Target, a Drosophila ZAD domain-containing protein: MSENEGSLTRRIAFVNPNDLDLTDCCRICKCRATVENGIKLRPLFNGRRLTRIIANTVHIEIKDIQGLPRFLCEKCLNILKTFSIFQVDFRRSEEEFKMAIEARRTYQMDTLMEFSTAIEMEKQRENDQKNAALVTNFLKKAKKTSKSKSKLQN

Starting design, a 75-residue minibinder: VNLASIISQFMEFISGPPNNKRSLLLIRFLLKREFFSLERYLLRSDDDDDDDEFEEFKEAREEVEFIIEYRLRRL

Backbone model:
Amino acid sequence: MSENEGSLTRRIAFVNPNDLDLTDCCRICKCRATVENGIKLRPLFNGRRLTRIIANTVHIEIKDIQGLPRFLCEKCLNILKTFSIFQVDFRRSEEEFKMAIEARRTYQMDTLMEFSTAIEMEKQRENDQKNAALVTNFLKKAKKTSKSKSKLQN
Amino acid sequence: VNLASIISQFMEFISGPPNNKRSLLLIRFLLKREFFSLERYLLRSDDDDDDDEFEEFKEAREEVEFIIEYRLRRL
């Protein structure tokens, strides 16, 4: 029998259980909340939020095993949150760059074409309105001239 | 809170046109941007109680992404 294969079992058997029962300490940094140091611990297993964040950031599925710490200190929580946000920001940046390149290549020409078409349609609408006004004013002048001409010829 | 509003706006959007690939790709991009912003907000939140809002967000994101990808495949 190899001593290496039995070594872990012997070390567990000789470890003082009180040394492993650290219910008043942080699961990550092992700091203890004492009256003197003012360290505050937050529950780790009240929901799935913190355990899910840990799994997504450091790829460890922690379990609520009796005798192990069930808390995180504020310092470790802030580090975990900061790392989680960095991961989101990095993924967001990568996705935005990919979309920007794809959008530029695939749809840039169509966007310019739609914009050019809209400009030409507005110019045509303005010209149509201008021409309609000119025709209306011409007909008004033709009525006035016809009245004056009839009066003079009579 | 904002998640429910975003889901409602998206579901209204996908229930009608757009019927072309370009519009759906633009919608997917805009939705991904909103989902990243929401995820960042939820991770930064000081709400440290047993809050299932993060799980609700992930489930909603999965549903929305499935619908938009399904519609893109049909075009």

The site was largely helical. The binder's second helix lay along the target from I85 to D110, its third helix met target R48, R52 and I53, and the acidic loop between them faced target R42 and K81. All structures and binding effects described here were computed, not measured. Each step edited the best design so far, called the parent.

## Step 1: K32I/R40Y/F54W

Introducing K32I/R40Y/F54W was predicted to leave binding intact, and the parent stayed. On the second helix, I32 and Y40 gave up salt bridges to target E95 and D89 but packed more widely, and Y40 hydrogen-bonded to D89. On the third, W54 left target I53 for R52 and N56. Gains and losses may have cancelled in the shifted pose.

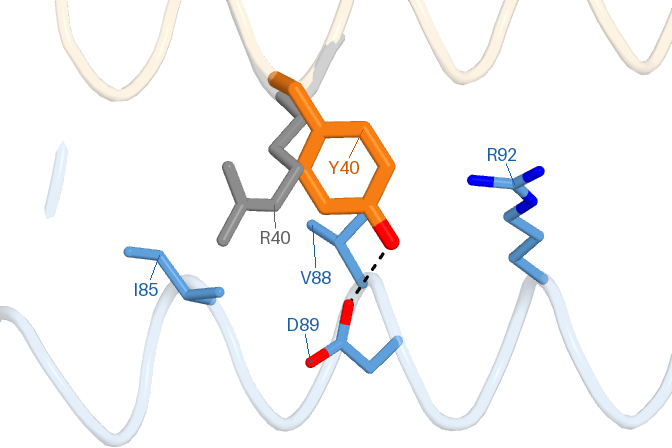
R40Y by target I85, V88, D89 and R92, the old binder overlaid on the new pose, with the old side chain gray, the new orange and target residues blue. In every panel, a dashed line is a polar contact in that particular model; the description keeps to bonds found in a majority of the models.

## Step 2: F36L

The F36L variant was expected to bind less avidly than the parent and was dropped. F36, midway along the second helix, had packed against target V88, R91, R92 and E95. The variant could not be placed with confidence, suggesting that leucine was too small to replace the ring across this patch.

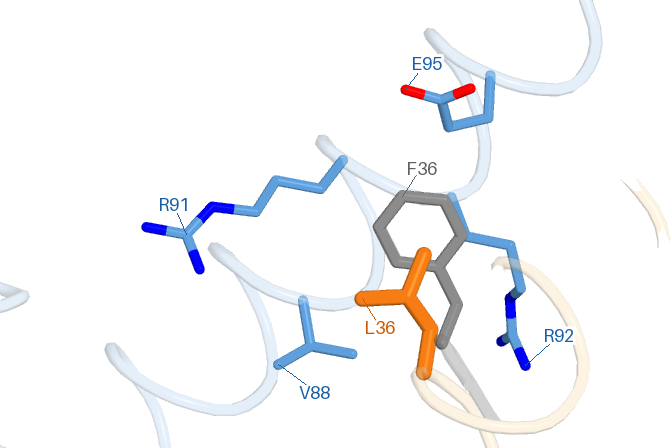
F36L with target V88, R91, R92 and E95.

## Step 3: R44M

There was reason to expect that R44M made binding neither stronger nor weaker, and it was not kept. At the end of the second helix, methionine packed on target I85 as arginine had, so this contact apparently needed no charge.

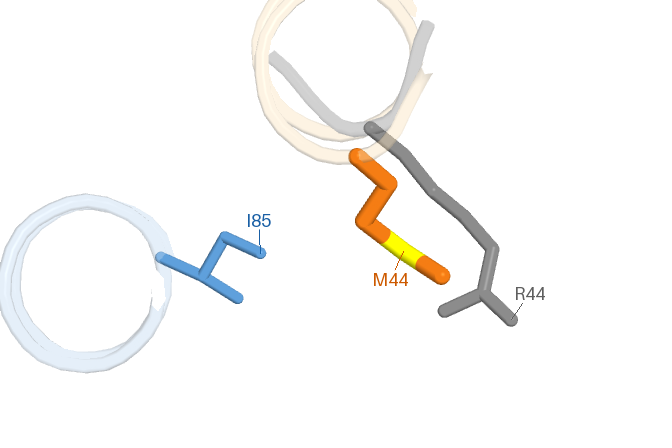
R44M by target I85, with the old binder overlaid on the new pose.

## Step 4: E39R/S45R/E55K

E39R/S45R/E55K yielded a far looser predicted binder and was discarded. In the parent, E39 had packed on target V88, the backbone of loop residue S45 had bonded to target K81, and E55 had paired with target R52. No reliable pose emerged. Added positive charge plausibly repelled this basic part of the target, although no single edit could be blamed.

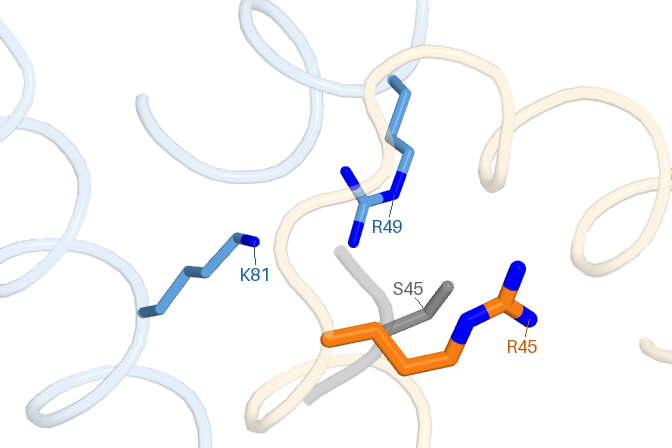
S45R near target R49 and K81, with the variant overlaid on the earlier pose.

## Step 5: K58L

Introducing K58L was predicted to raise binding, and the variant became the parent. Both side chains at this third-helix position only grazed target R52 and N56. As the pose shifted, however, binder E39 gained a hydrogen bond to target N56, F54 packed on target R52, and E55 paired with target R48. Removing a positive charge near R52 may have let the helix settle.

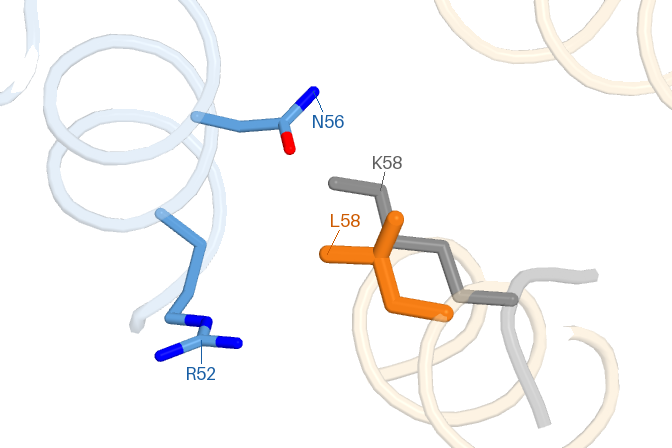
K58L with target R52 and N56.

## Step 6: L25K/L30K/R40K

The L25K/L30K/R40K variant was expected to bind more avidly than the parent, which it replaced. Along the second helix, L25 had merely brushed target M99, whereas K25 formed a salt bridge with target E102. K40 kept the bridge to target D89 and added packing on V88, while position 30 made no lasting contact. The new charge pair was a plausible contributor, but its effect was not isolated.

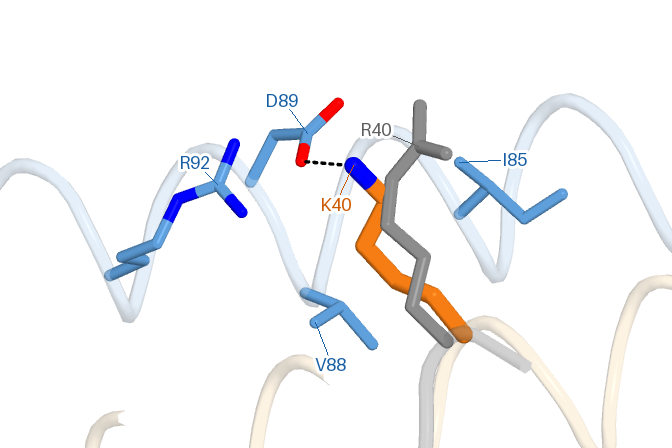
R40K with target I85, V88, D89 and R92.

## Step 7: R22H/F36L/L43F

There was reason to expect that R22H/F36L/L43F made binding much weaker, and it was rejected. In the parent's second helix, R22 had lightly touched target T106 and D110, F36 had covered the patch around target V88, and L43 had rested on target I53, S84 and I85. The variant lacked a trustworthy pose. F36L had already been unfavorable alone, and the share of the other edits was unknown.

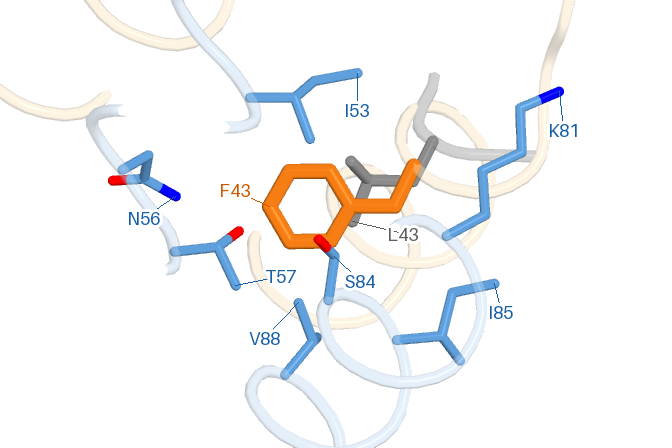
L43F near target I53, S84, I85 and V88, with the variant overlaid on the earlier pose.

## Step 8: D46E

D46E yielded a binder predicted to match the parent, which was retained. The longer loop side chain lost its salt bridge to target K81, but binder D48 took up that pairing, perhaps compensating.

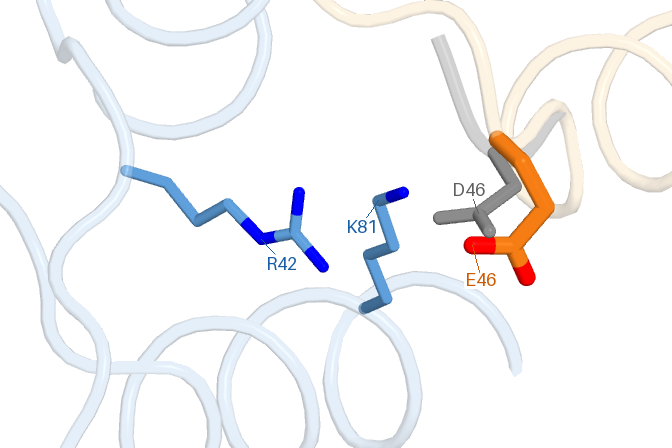
D46E with target R42 and K81.

## Step 9: R33M

Introducing R33M was predicted to raise binding, and the edit was carried forward. R33, on the second helix, had made no persistent contact, whereas methionine packed against target R92 and E96. A flexible, uncharged chain probably suited the hydrocarbon stems of these residues and avoided repelling R92.

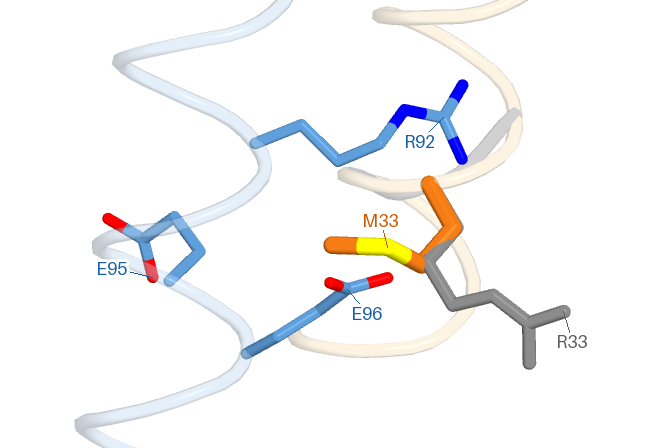
R33M with target R92, E95 and E96.

## Step 10: D51G

The D51G variant was expected to bind about as well as the parent and was set aside. This loop position only skimmed target R49 with either residue, so the carboxylate probably contributed little.

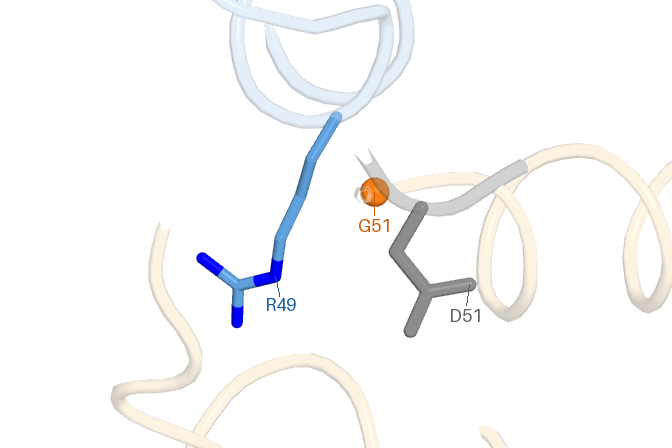
D51G with target R49.

## Step 11: R61F

There was reason to expect that R61F made binding weaker, so the arginine stayed. R61, on the third helix, had sat close to the like-charged target R91, and phenylalanine found no stable contact. The pose shifted, and binder E39 and L58 lost their contacts with target N56, as did E55 its packing on target R52. These indirect losses may have outweighed any relief from repulsion.

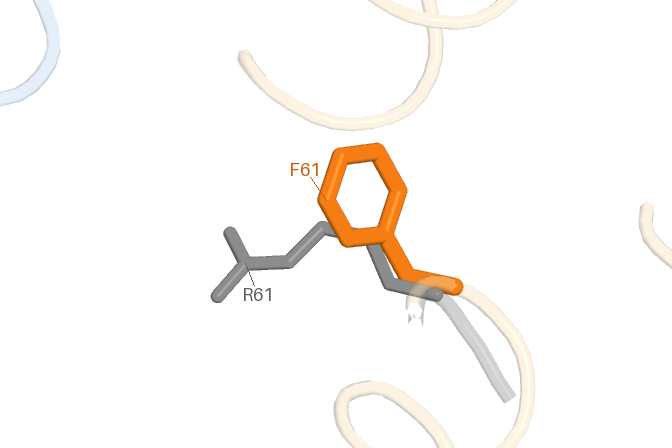
R61F, with the old binder overlaid on the new pose and no target residue near enough to draw.

## Step 12: S45L

S45L yielded a predicted equivalent of the parent and was not adopted. This loop residue hydrogen-bonded to target R49 and K81 through its backbone, which leucine did equally, probably explaining the tolerance.

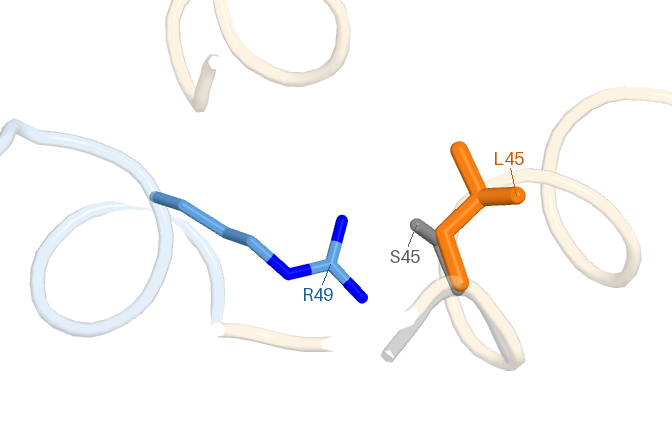
S45L with target R49.

## Step 13: D47N

Introducing D47N was predicted to leave binding intact, and the parent was unchanged. Aspartate and asparagine both made only glancing contact with target R49, so this loop charge appeared dispensable.

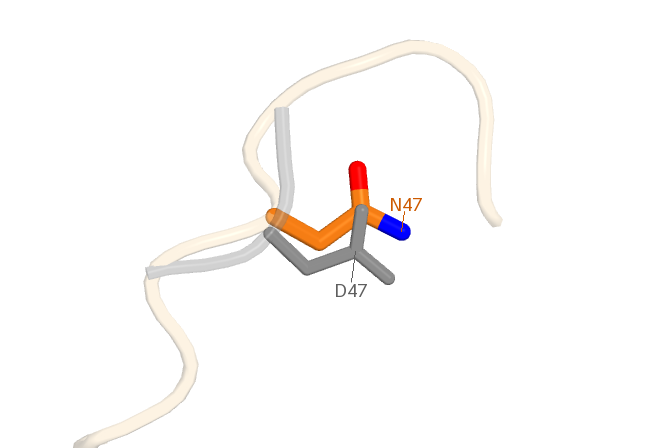
D47N, with the old binder overlaid on the new pose and no target residue within drawing range.

## Step 14: L58A

The L58A variant was expected to bind about as well as the parent, and leucine was kept. Leucine had packed on target N56; alanine instead met target R52, and binder E39 lost its bond to N56. That so small a residue sufficed suggested that step 5 owed more to removing lysine than to adding leucine.

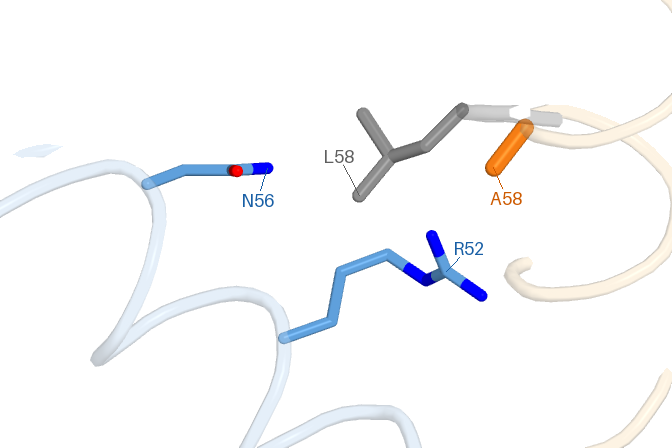
L58A with target R52 and N56.

## Step 15: D49Q

There was reason to expect that D49Q made binding neither stronger nor weaker, and it was not taken up. The loop aspartate had hardly reached target N46, and glutamine made no regular contact, so little seemed to be lost.

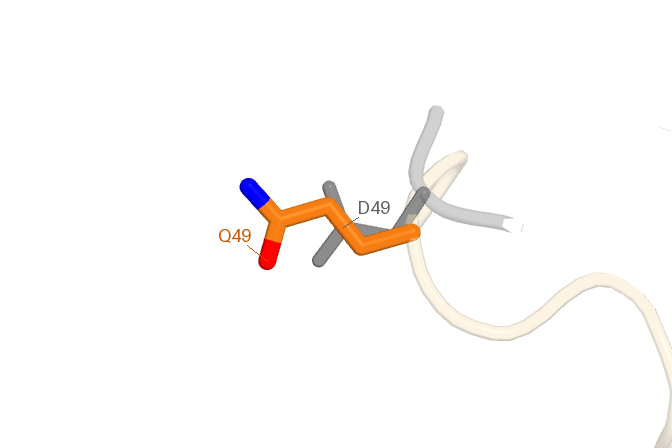
D49Q, with the old binder overlaid on the new pose and no target residue close enough to show.

## Step 16: R28L/F29P/E55G

R28L/F29P/E55G yielded a looser predicted binder and was abandoned. Position 28 stayed clear of the target. F29 had packed on target E95, E96 and M99, of which proline kept only M99, while G55 lost the salt bridge to target R48 and most contact with target R52. Proline and glycine also tend to destabilize helices, so either could have contributed.

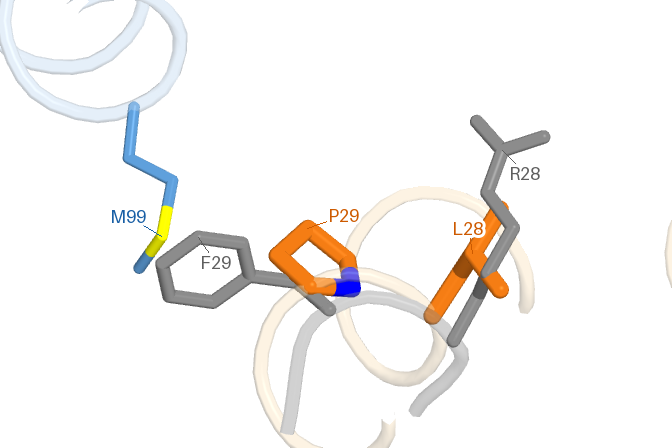
F29P and R28L by target M99, with the old binder overlaid on the new pose.

## Step 17: L43A

Introducing L43A was predicted to leave binding intact, and the parent stood. Alanine gave up the packing on target I53, S84 and I85 but preserved the backbone hydrogen bond to target R49, while binder F54 gained contact with target N56. The leucine side chain apparently mattered less than its contacts implied.

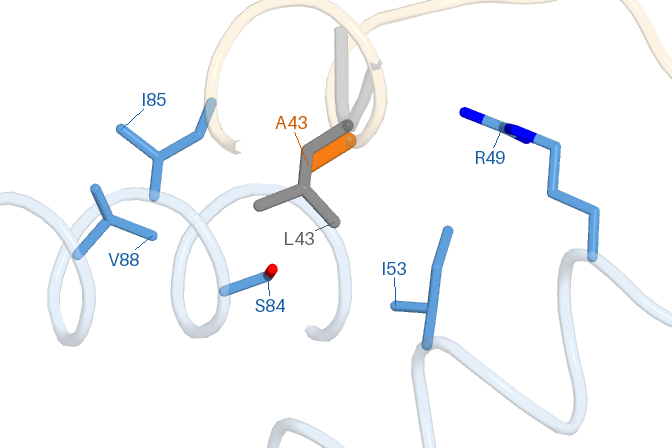
L43A with target R49, I53, S84, I85 and V88.

## Step 18: D46E

The D46E variant, now made on a parent carrying M33, was expected to bind more avidly and became the new parent. Both acids only grazed target R42 and K81, so the contacts did not explain the gain. Given the neutral result in step 8, any benefit may have depended on the background.

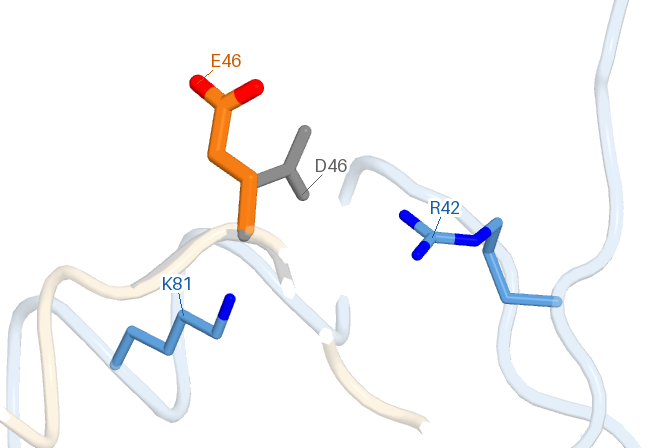
D46E beside target R42 and K81.

## Step 19: E39I

There was reason to expect that E39I made binding much weaker, and it was discarded. From the second helix, E39 had hydrogen-bonded to target N56, formed a salt bridge with target R91 and packed on V88. Isoleucine kept only the packing. Binder L43, S45 and D48 also lost polar contacts with the target, suggesting that the glutamate helped hold the neighboring region in place.

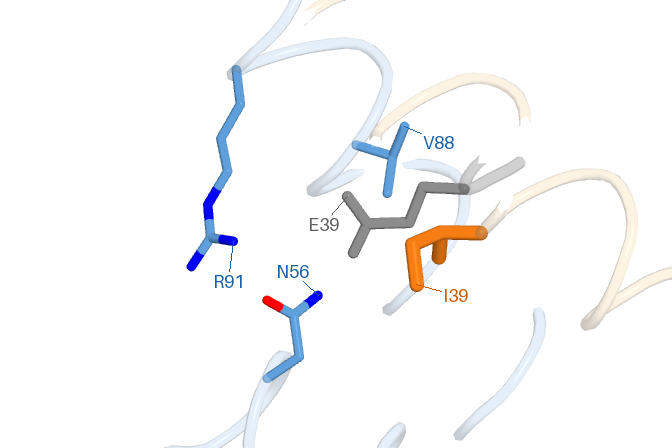
E39I with target N56, V88 and R91.

## What the predictions favored

The best design came from step 18 and carried L25K/L30K/R33M/R40K/D46E/K58L. It was predicted to bind far better than the starting design, with a confidently modelled interface.

Final sequence: VNLASIISQFMEFISGPPNNKRSLKLIRFKLKMEFFSLEKYLLRSEDDDDDDEFEEFLEAREEVEFIIEYRLRRL

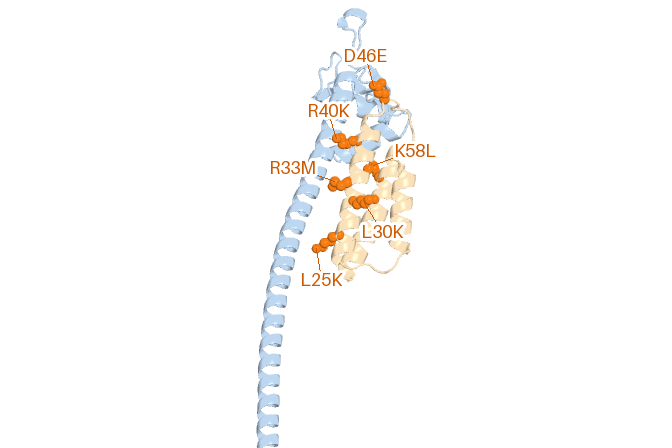
The final complex, with the target pale blue, the binder pale orange and side chains differing from the start as orange spheres.

The predictions favored a second helix with an aromatic ring at binder position 36, over target V88, R91, R92 and E95, and a glutamate at 39, linking target N56 and R91. Methionine was preferred to arginine at 33, against target R92 and E96. With less direct evidence, they supported F29 on target M99 and basic residues at 22, 25 and 40, facing target D110, E102 and D89.

Opposite the target's basic patch, they favored an uncharged residue at binder position 58 and were consistent with acids at 46, 48 and 55. Binder positions 43 and 45, which bonded through the backbone, tolerated alanine and leucine respectively, and 44, 47, 49 and 51 each accepted a neutral residue. The changes to avoid were leucine at 36, isoleucine at 39 and phenylalanine at 61, and probably also helix-breaking residues at 29 and 55 and added positive charge facing target R49, R52, K81 and R91.